# Side-chain changes in a nanobody designed against glycine cleavage system H protein

The target is glycine cleavage system H protein from Cellvibrionales.

Target sequence: MSNVKYTESHEWFSVDGDEVTVGITDFAQSQLGDVVFVELPEEGAELAAGDEVAVIESVKAAGDISLPFAATVVAINGALPDDPELVNSDPMGEGWFMRVRPQNPADLDQLLSADAYTALIDGE

Starting nanobody (numbered sequentially, not by an antibody scheme): EVQLVESGGRLVRTGGSLRLSCAASGYTFSTFGMGWFRQAPGKEREVVAAISSRGSRTWYADSVKGRFTISRDNAKNTVYLQMNSLKPEDTAVYYCARAIFNLLSATDADLYNYWGQGTQVTVSS

Folding the sequences together gives this model.
């Protein structure tokens, strides 16, 4: 049973207990084009809401991943720095960025449901 | 719902300075990159400057580098373009735009999905 939430900026959040896996959506990777560089935070980092926590660069754009909630980084996808094309080929799977533990789990309630996210990208 | 409203455009002499403002509403301003574009009569719209969601990264077109500065105030939901040493070739309608993501795009207007109505800047000889 999938428990995936989204943001307006095209991050996905897969909730499993007190941990949340984070990445960018298929829509986001398709707009970015070929991803050539990913920089991830340190494991154990304390992140504030709105912090720029990761860097992503593609042939068309450079940007940052932000979380809309405070969290601690519990794991990173160590494959991405060497193999950033995983973000393109499997954005919702092997292309995951990090796992975090939110400071306040209720902050996840502000995220978009799958239906709300689908409506958002259909309007783009 | 998403609204971007530019202001500050006016007539100014060559060598003058001008600051444009773009007030944003209808979304969480601090999570998206922003850009300034311009369109002169008979020309294609071109990117002038871009800024990341927190203001940590900026980009400028070569034609304005050193003269224009993009900045943002996330507490006021406003992005700015400070234009110094203005030239007649800077004459254009200037547009504020919101990026699709928390990202900086230097070259691709397709990565911007909301646009303001524009503000006219005219630089006289």

All structures and binding outcomes here are computed predictions, not experimental findings.

## Trial 1: S52I/F101H

The predicted interaction of the S52I/F101H variant loses strength against the starting design, which remains the template, the best design so far. The template's Phe101, in CDR3, rests against target His10, Ala28, Gln31 and Leu32, while its Ser52, in CDR2, only grazes target Glu52 and Asp64. The variant cannot be placed reliably on the target. Histidine may be too polar for the partly hydrophobic patch, although S52I could contribute.

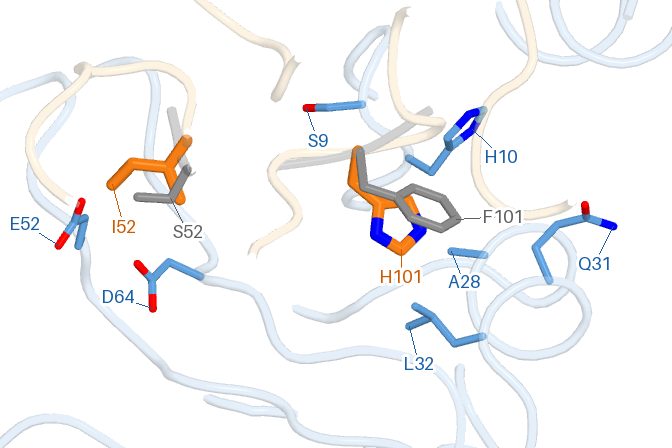
F101H and S52I (old side chains gray, new orange), with target residues including His10, Leu32 and Glu52 in blue. Dashes in these pictures mark polar contacts in a single prediction; the text goes by what most predictions agree on, which may be fewer bonds.

## Trial 2: F32N/I100H

The F32N/I100H variant is predicted to bind worse, and the template stands. Binder Phe32, in CDR1, originally lies against target Glu8 and Ser9, while binder Ile100 skims the surface around target His10 and Phe27. The variant has no dependable bound structure, so a cost from losing nonpolar surface is only an inference.

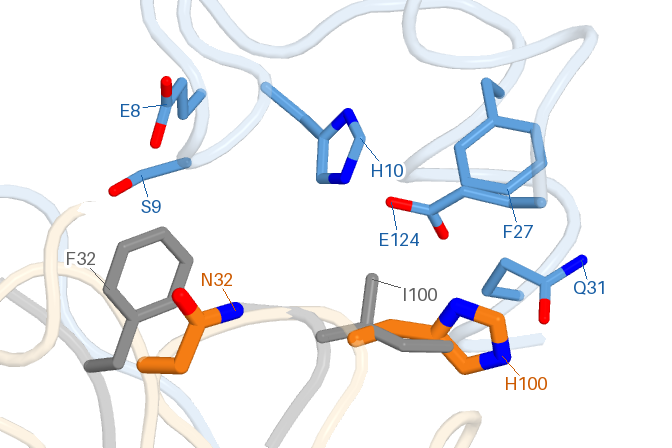
I100H and F32N near target Glu8, Ser9, His10 and Phe27.

## Trial 3: R54G/L104R

Compared with the template, R54G/L104R produces equivalent predicted binding and is not retained. Binder Gly54 keeps a backbone hydrogen bond to target Glu52 but loses arginine's other contacts, including a salt bridge to target Asp51. Binder Arg104 preserves the backbone bond to target Ala62, adding packing there and on Val55, and a salt bridge to Asp64. Gains and losses may cancel.

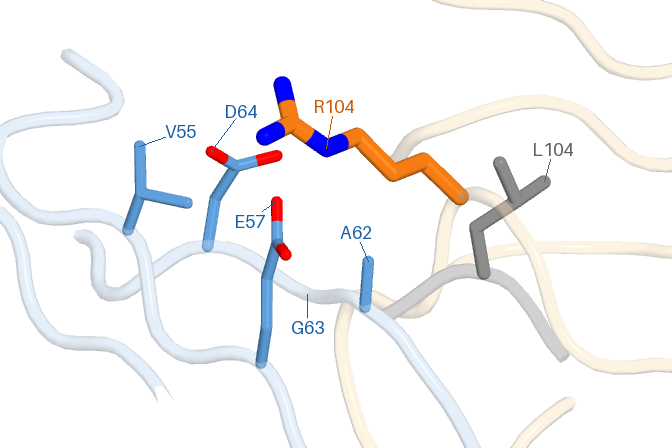
L104R near target Val55, Ala62 and Asp64.

## Trial 4: L103Q/L104P

The modelled interface after L103Q/L104P is plausibly less stable, and the pair is discarded. The template's Leu103 contacts target Leu32 and Gly63, and its Leu104 pairs backbone to backbone with target Ala62. No trustworthy placement emerges for the variant. Proline lacks an amide hydrogen and could disrupt that pairing, while glutamine may suit the nonpolar contact poorly.

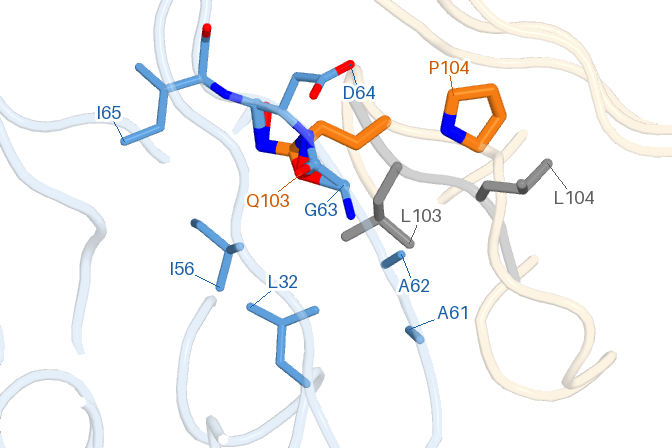
L103Q and L104P near target Leu32, Ala62 and Gly63.

## Trial 5: T28S/F101Q

The computed interaction of T28S/F101Q loses strength against the template, which is kept. Binder Thr28 only brushes target Glu8, whereas binder Phe101 sits against the target helix bearing Ala28 and Leu32. The variant's position is uncertain, but together with trial 1 the result suggests that binder position 101 prefers a hydrophobic side chain.

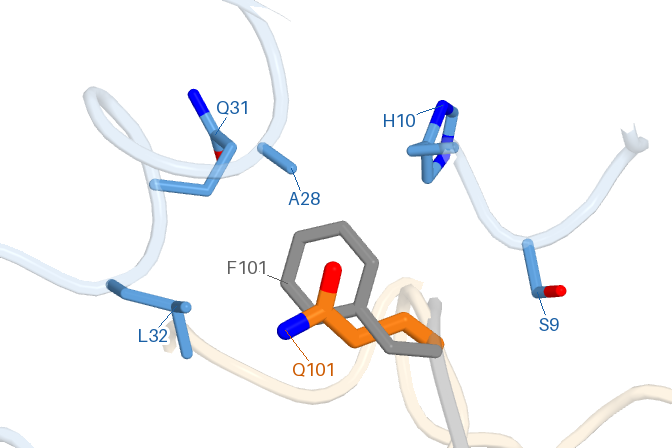
F101Q near target His10, Ala28, Gln31 and Leu32.

## Trial 6: S52M/R54Y

The S52M/R54Y variant is expected to bind about as well as the template and is not adopted. Binder Met52 replaces serine's marginal contact with packing against target Gly63 and Asp64. Binder Tyr54 keeps only the packing on target Gly50. Elsewhere, binder Thr28 gains hydrogen bonding to target Glu8. The salt bridge to target Asp51 again appears replaceable.

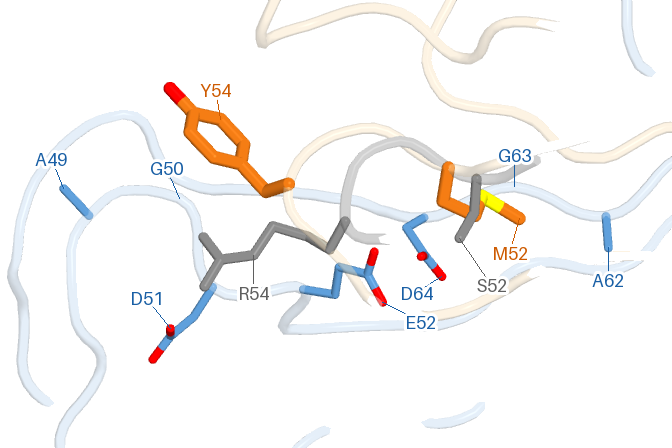
R54Y and S52M near target Gly50, Asp51, Gly63 and Asp64.

## Trial 7: I100F/L104Y

I100F/L104Y produces far tighter predicted binding and becomes the template. Where isoleucine scarcely made contact, binder Phe100 lies against target His10, Ala28, Gln31 and Leu32. Binder Phe101 yields most of that patch and reaches target Ile24. Binder Tyr104 keeps the backbone bond to target Ala62 and adds packing from there to Asp64, while binder Leu103 and Ser105 gain contacts with target Ala61 and Ala62, respectively. The aromatic rings probably fill underused space, although their contributions cannot be separated.

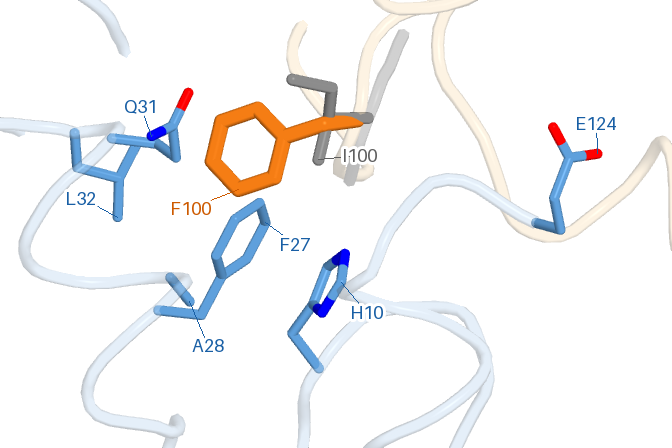
I100F near target His10, Ala28, Gln31 and Leu32.

## Trial 8: S53G/R54S

The modelled interface after S53G/R54S is plausibly more stable, and both changes enter the template. Binder Gly53, like serine before it, hardly meets target Glu52. Binder Ser54 gives up arginine's contacts with target Gly50 and Asp51 and hydrogen bonds to Glu52 through backbone and side chain. A short hydroxyl group suits this carboxylate, and the adjacent glycine may help the loop adjust.

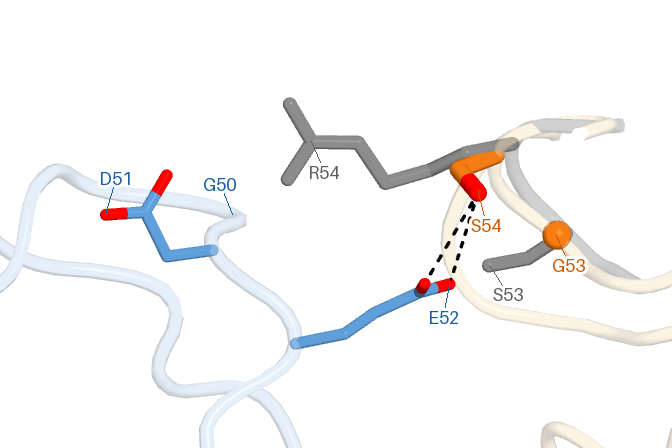
R54S and S53G near target Gly50, Asp51 and Glu52.

## Trial 9: S54K/N102I

The predicted interaction of S54K/N102I loses much strength, leaving the template unchanged. Binder Lys54 trades hydrogen bonding to target Glu52 for contacts resembling the earlier arginine's. Binder Asn102 bonds to target Glu52 and the backbone of Asp64, whereas Ile102 merely lies against target Asp64 and Ile65. Both changes withdraw hydrogen bonds from the same acidic region, a loss that added packing apparently cannot repay.

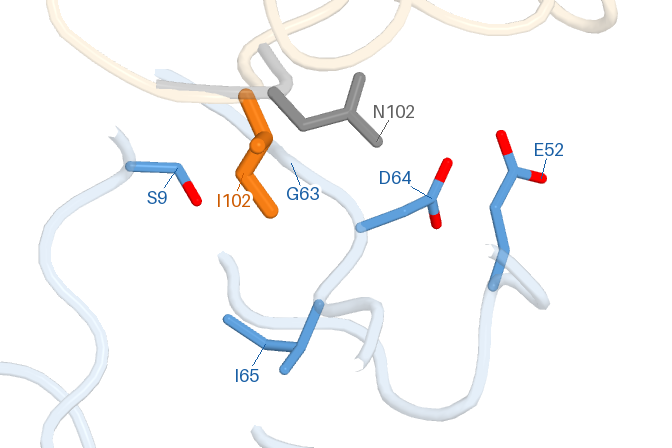
N102I near target Glu52, Asp64 and Ile65.

## Trial 10: T31L/G53R

The T31L/G53R variant is predicted to bind worse and is set aside. Both positions previously made little contact. Binder Leu31 now meets target Glu8, and binder Arg53 lies against target Glu52 and bonds to Ser66. However, binder Ser54 loses its backbone bond to target Glu52, and binder Tyr104 its packing on target Asp64. The added bulk may displace more useful neighbours.

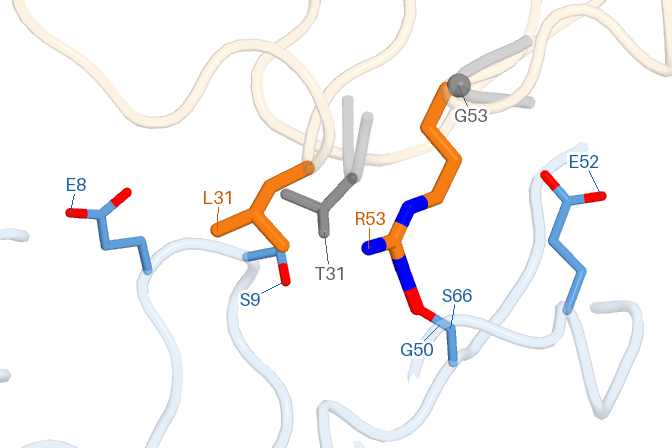
G53R and T31L near target Glu8, Glu52 and Ser66.

## Trial 11: S52N/F101M

Compared with the template, S52N/F101M produces tighter computed binding and is carried forward. Binder Asn52 turns serine's glancing contact into hydrogen bonds with target Glu52 and Asp64. Binder Met101 exchanges phenylalanine's contacts with target Ser9 and Ile24 for Ala28 and Leu32, and binder Leu103 also reaches target Leu32. An amide suits the carboxylates, and flexible methionine may fit better beside binder Phe100; either could explain the gain.

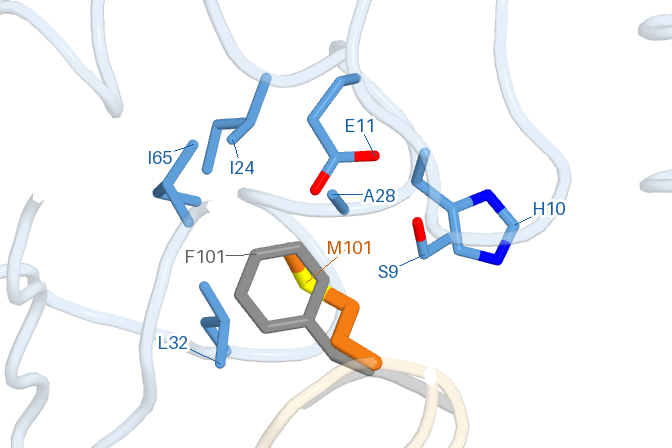
F101M near target Ser9, Ile24, Ala28 and Leu32.

## Trial 12: S54G/L103D

The modelled interface after S54G/L103D is plausibly less stable, so the template stays. Binder Gly54 loses the side-chain bond to target Glu52. Binder Asp103 gives up leucine's packing against target Leu32 and Ala61, and binder Met101 loses contact with target Ala28. A carboxylate probably fits poorly on this nonpolar patch of an acidic protein, though the missing hydroxyl may also matter.

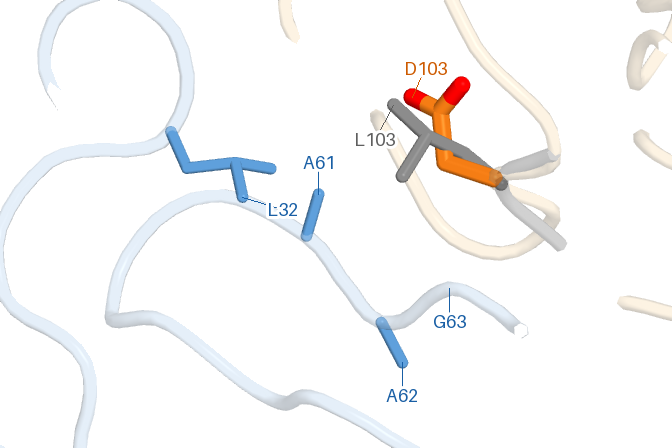
L103D near target Leu32, Ala61, Ala62 and Gly63.

## Trial 13: S54H/S56R

The predicted interaction of S54H/S56R keeps the strength of the template, without replacing it. Binder His54 retains the backbone bond to target Glu52, exchanging the hydroxyl bond for local packing and a bond to the backbone of target Gly50. Binder Arg56 converts serine's hydrogen bond with target Glu52 into a salt bridge. Extra positive charge seems to offer no net advantage here.

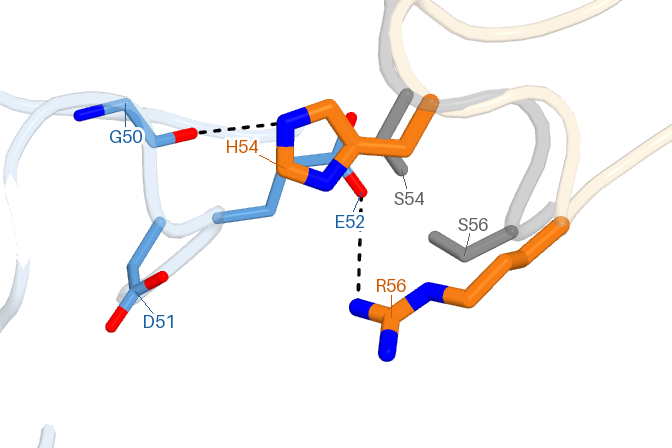
S54H and S56R near target Gly50, Asp51 and Glu52.

## Trial 14: N52Y/N102K

The N52Y/N102K variant is expected to bind far worse and is dropped. Binder Tyr52 and Lys102 still bond to target Asp64, and the lysine adds a bond to target Ser66, but neither keeps asparagine's bond to target Glu52. Binder Ser54 also loses its backbone bond there, and binder Arg57 its salt bridge to target Asp64. The larger side chains probably disturb a closely fitted polar network.

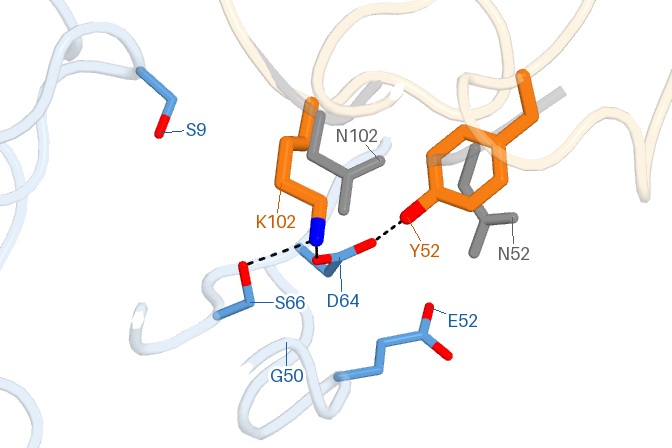
N102K and N52Y near target Glu52, Asp64 and Ser66.

## Trial 15: F32K/F100Y

F32K/F100Y produces far looser predicted binding than the template and is rejected. Binder Lys32 replaces aromatic packing on target Glu8 and Ser9 with a bond to the Glu8 backbone. Binder Tyr100 lies against target Phe27 and Gln31, abandoning His10, Ala28 and Leu32, and binder Leu103 also loses target Leu32. The added hydroxyl may force the ring from its seat, but F32K could share responsibility.

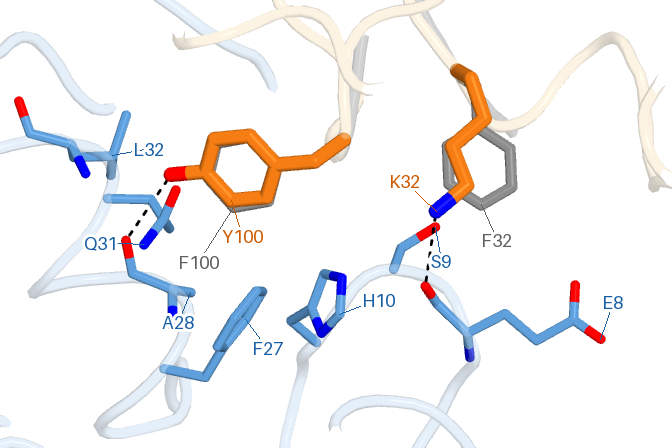
F100Y and F32K near target Glu8, His10, Phe27 and Leu32.

## The resulting design

The best design comes from trial 11, carries S52N/S53G/R54S/I100F/F101M/L104Y, and is predicted to bind far better than the start, with a confidently modelled interface.

Final sequence: EVQLVESGGRLVRTGGSLRLSCAASGYTFSTFGMGWFRQAPGKEREVVAAINGSGSRTWYADSVKGRFTISRDNAKNTVYLQMNSLKPEDTAVYYCARAFMNLYSATDADLYNYWGQGTQVTVSS

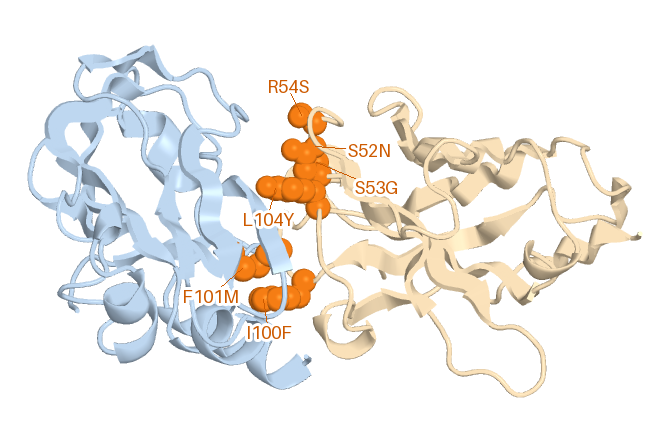
The final complex, with the target pale blue, the binder pale orange and side chains that differ from the start as orange spheres.

## What the target asks of a binder

Because changes come in pairs, preferences at single positions remain inferences. The predictions favor a hydrophobic CDR3 face against target His10, Ala28, Leu32 and Ala61, supplied by binder Phe100, Met101 and Leu103. They also favor aromatic packing by binder Phe32 and Tyr104, and backbone pairing of binder residues 102, 104 and 105 with the target strand bearing Ala62 and Asp64.

Around target Glu52 and Asp64, they favor compact hydrogen-bond donors, namely binder Asn52, Ser54, Ser56 and Asn102, alongside a small Gly53 and the salt bridge from Arg57. Binder position 54 is comparatively tolerant.

The predictions disfavor polar replacements at binder positions 32, 100, 101 and 103, proline at 104, and bulk at 52, 53 or 102 that breaks the hydrogen bonding to target Glu52. Although the target is acidic, no variant that introduces lysine or arginine improves predicted binding.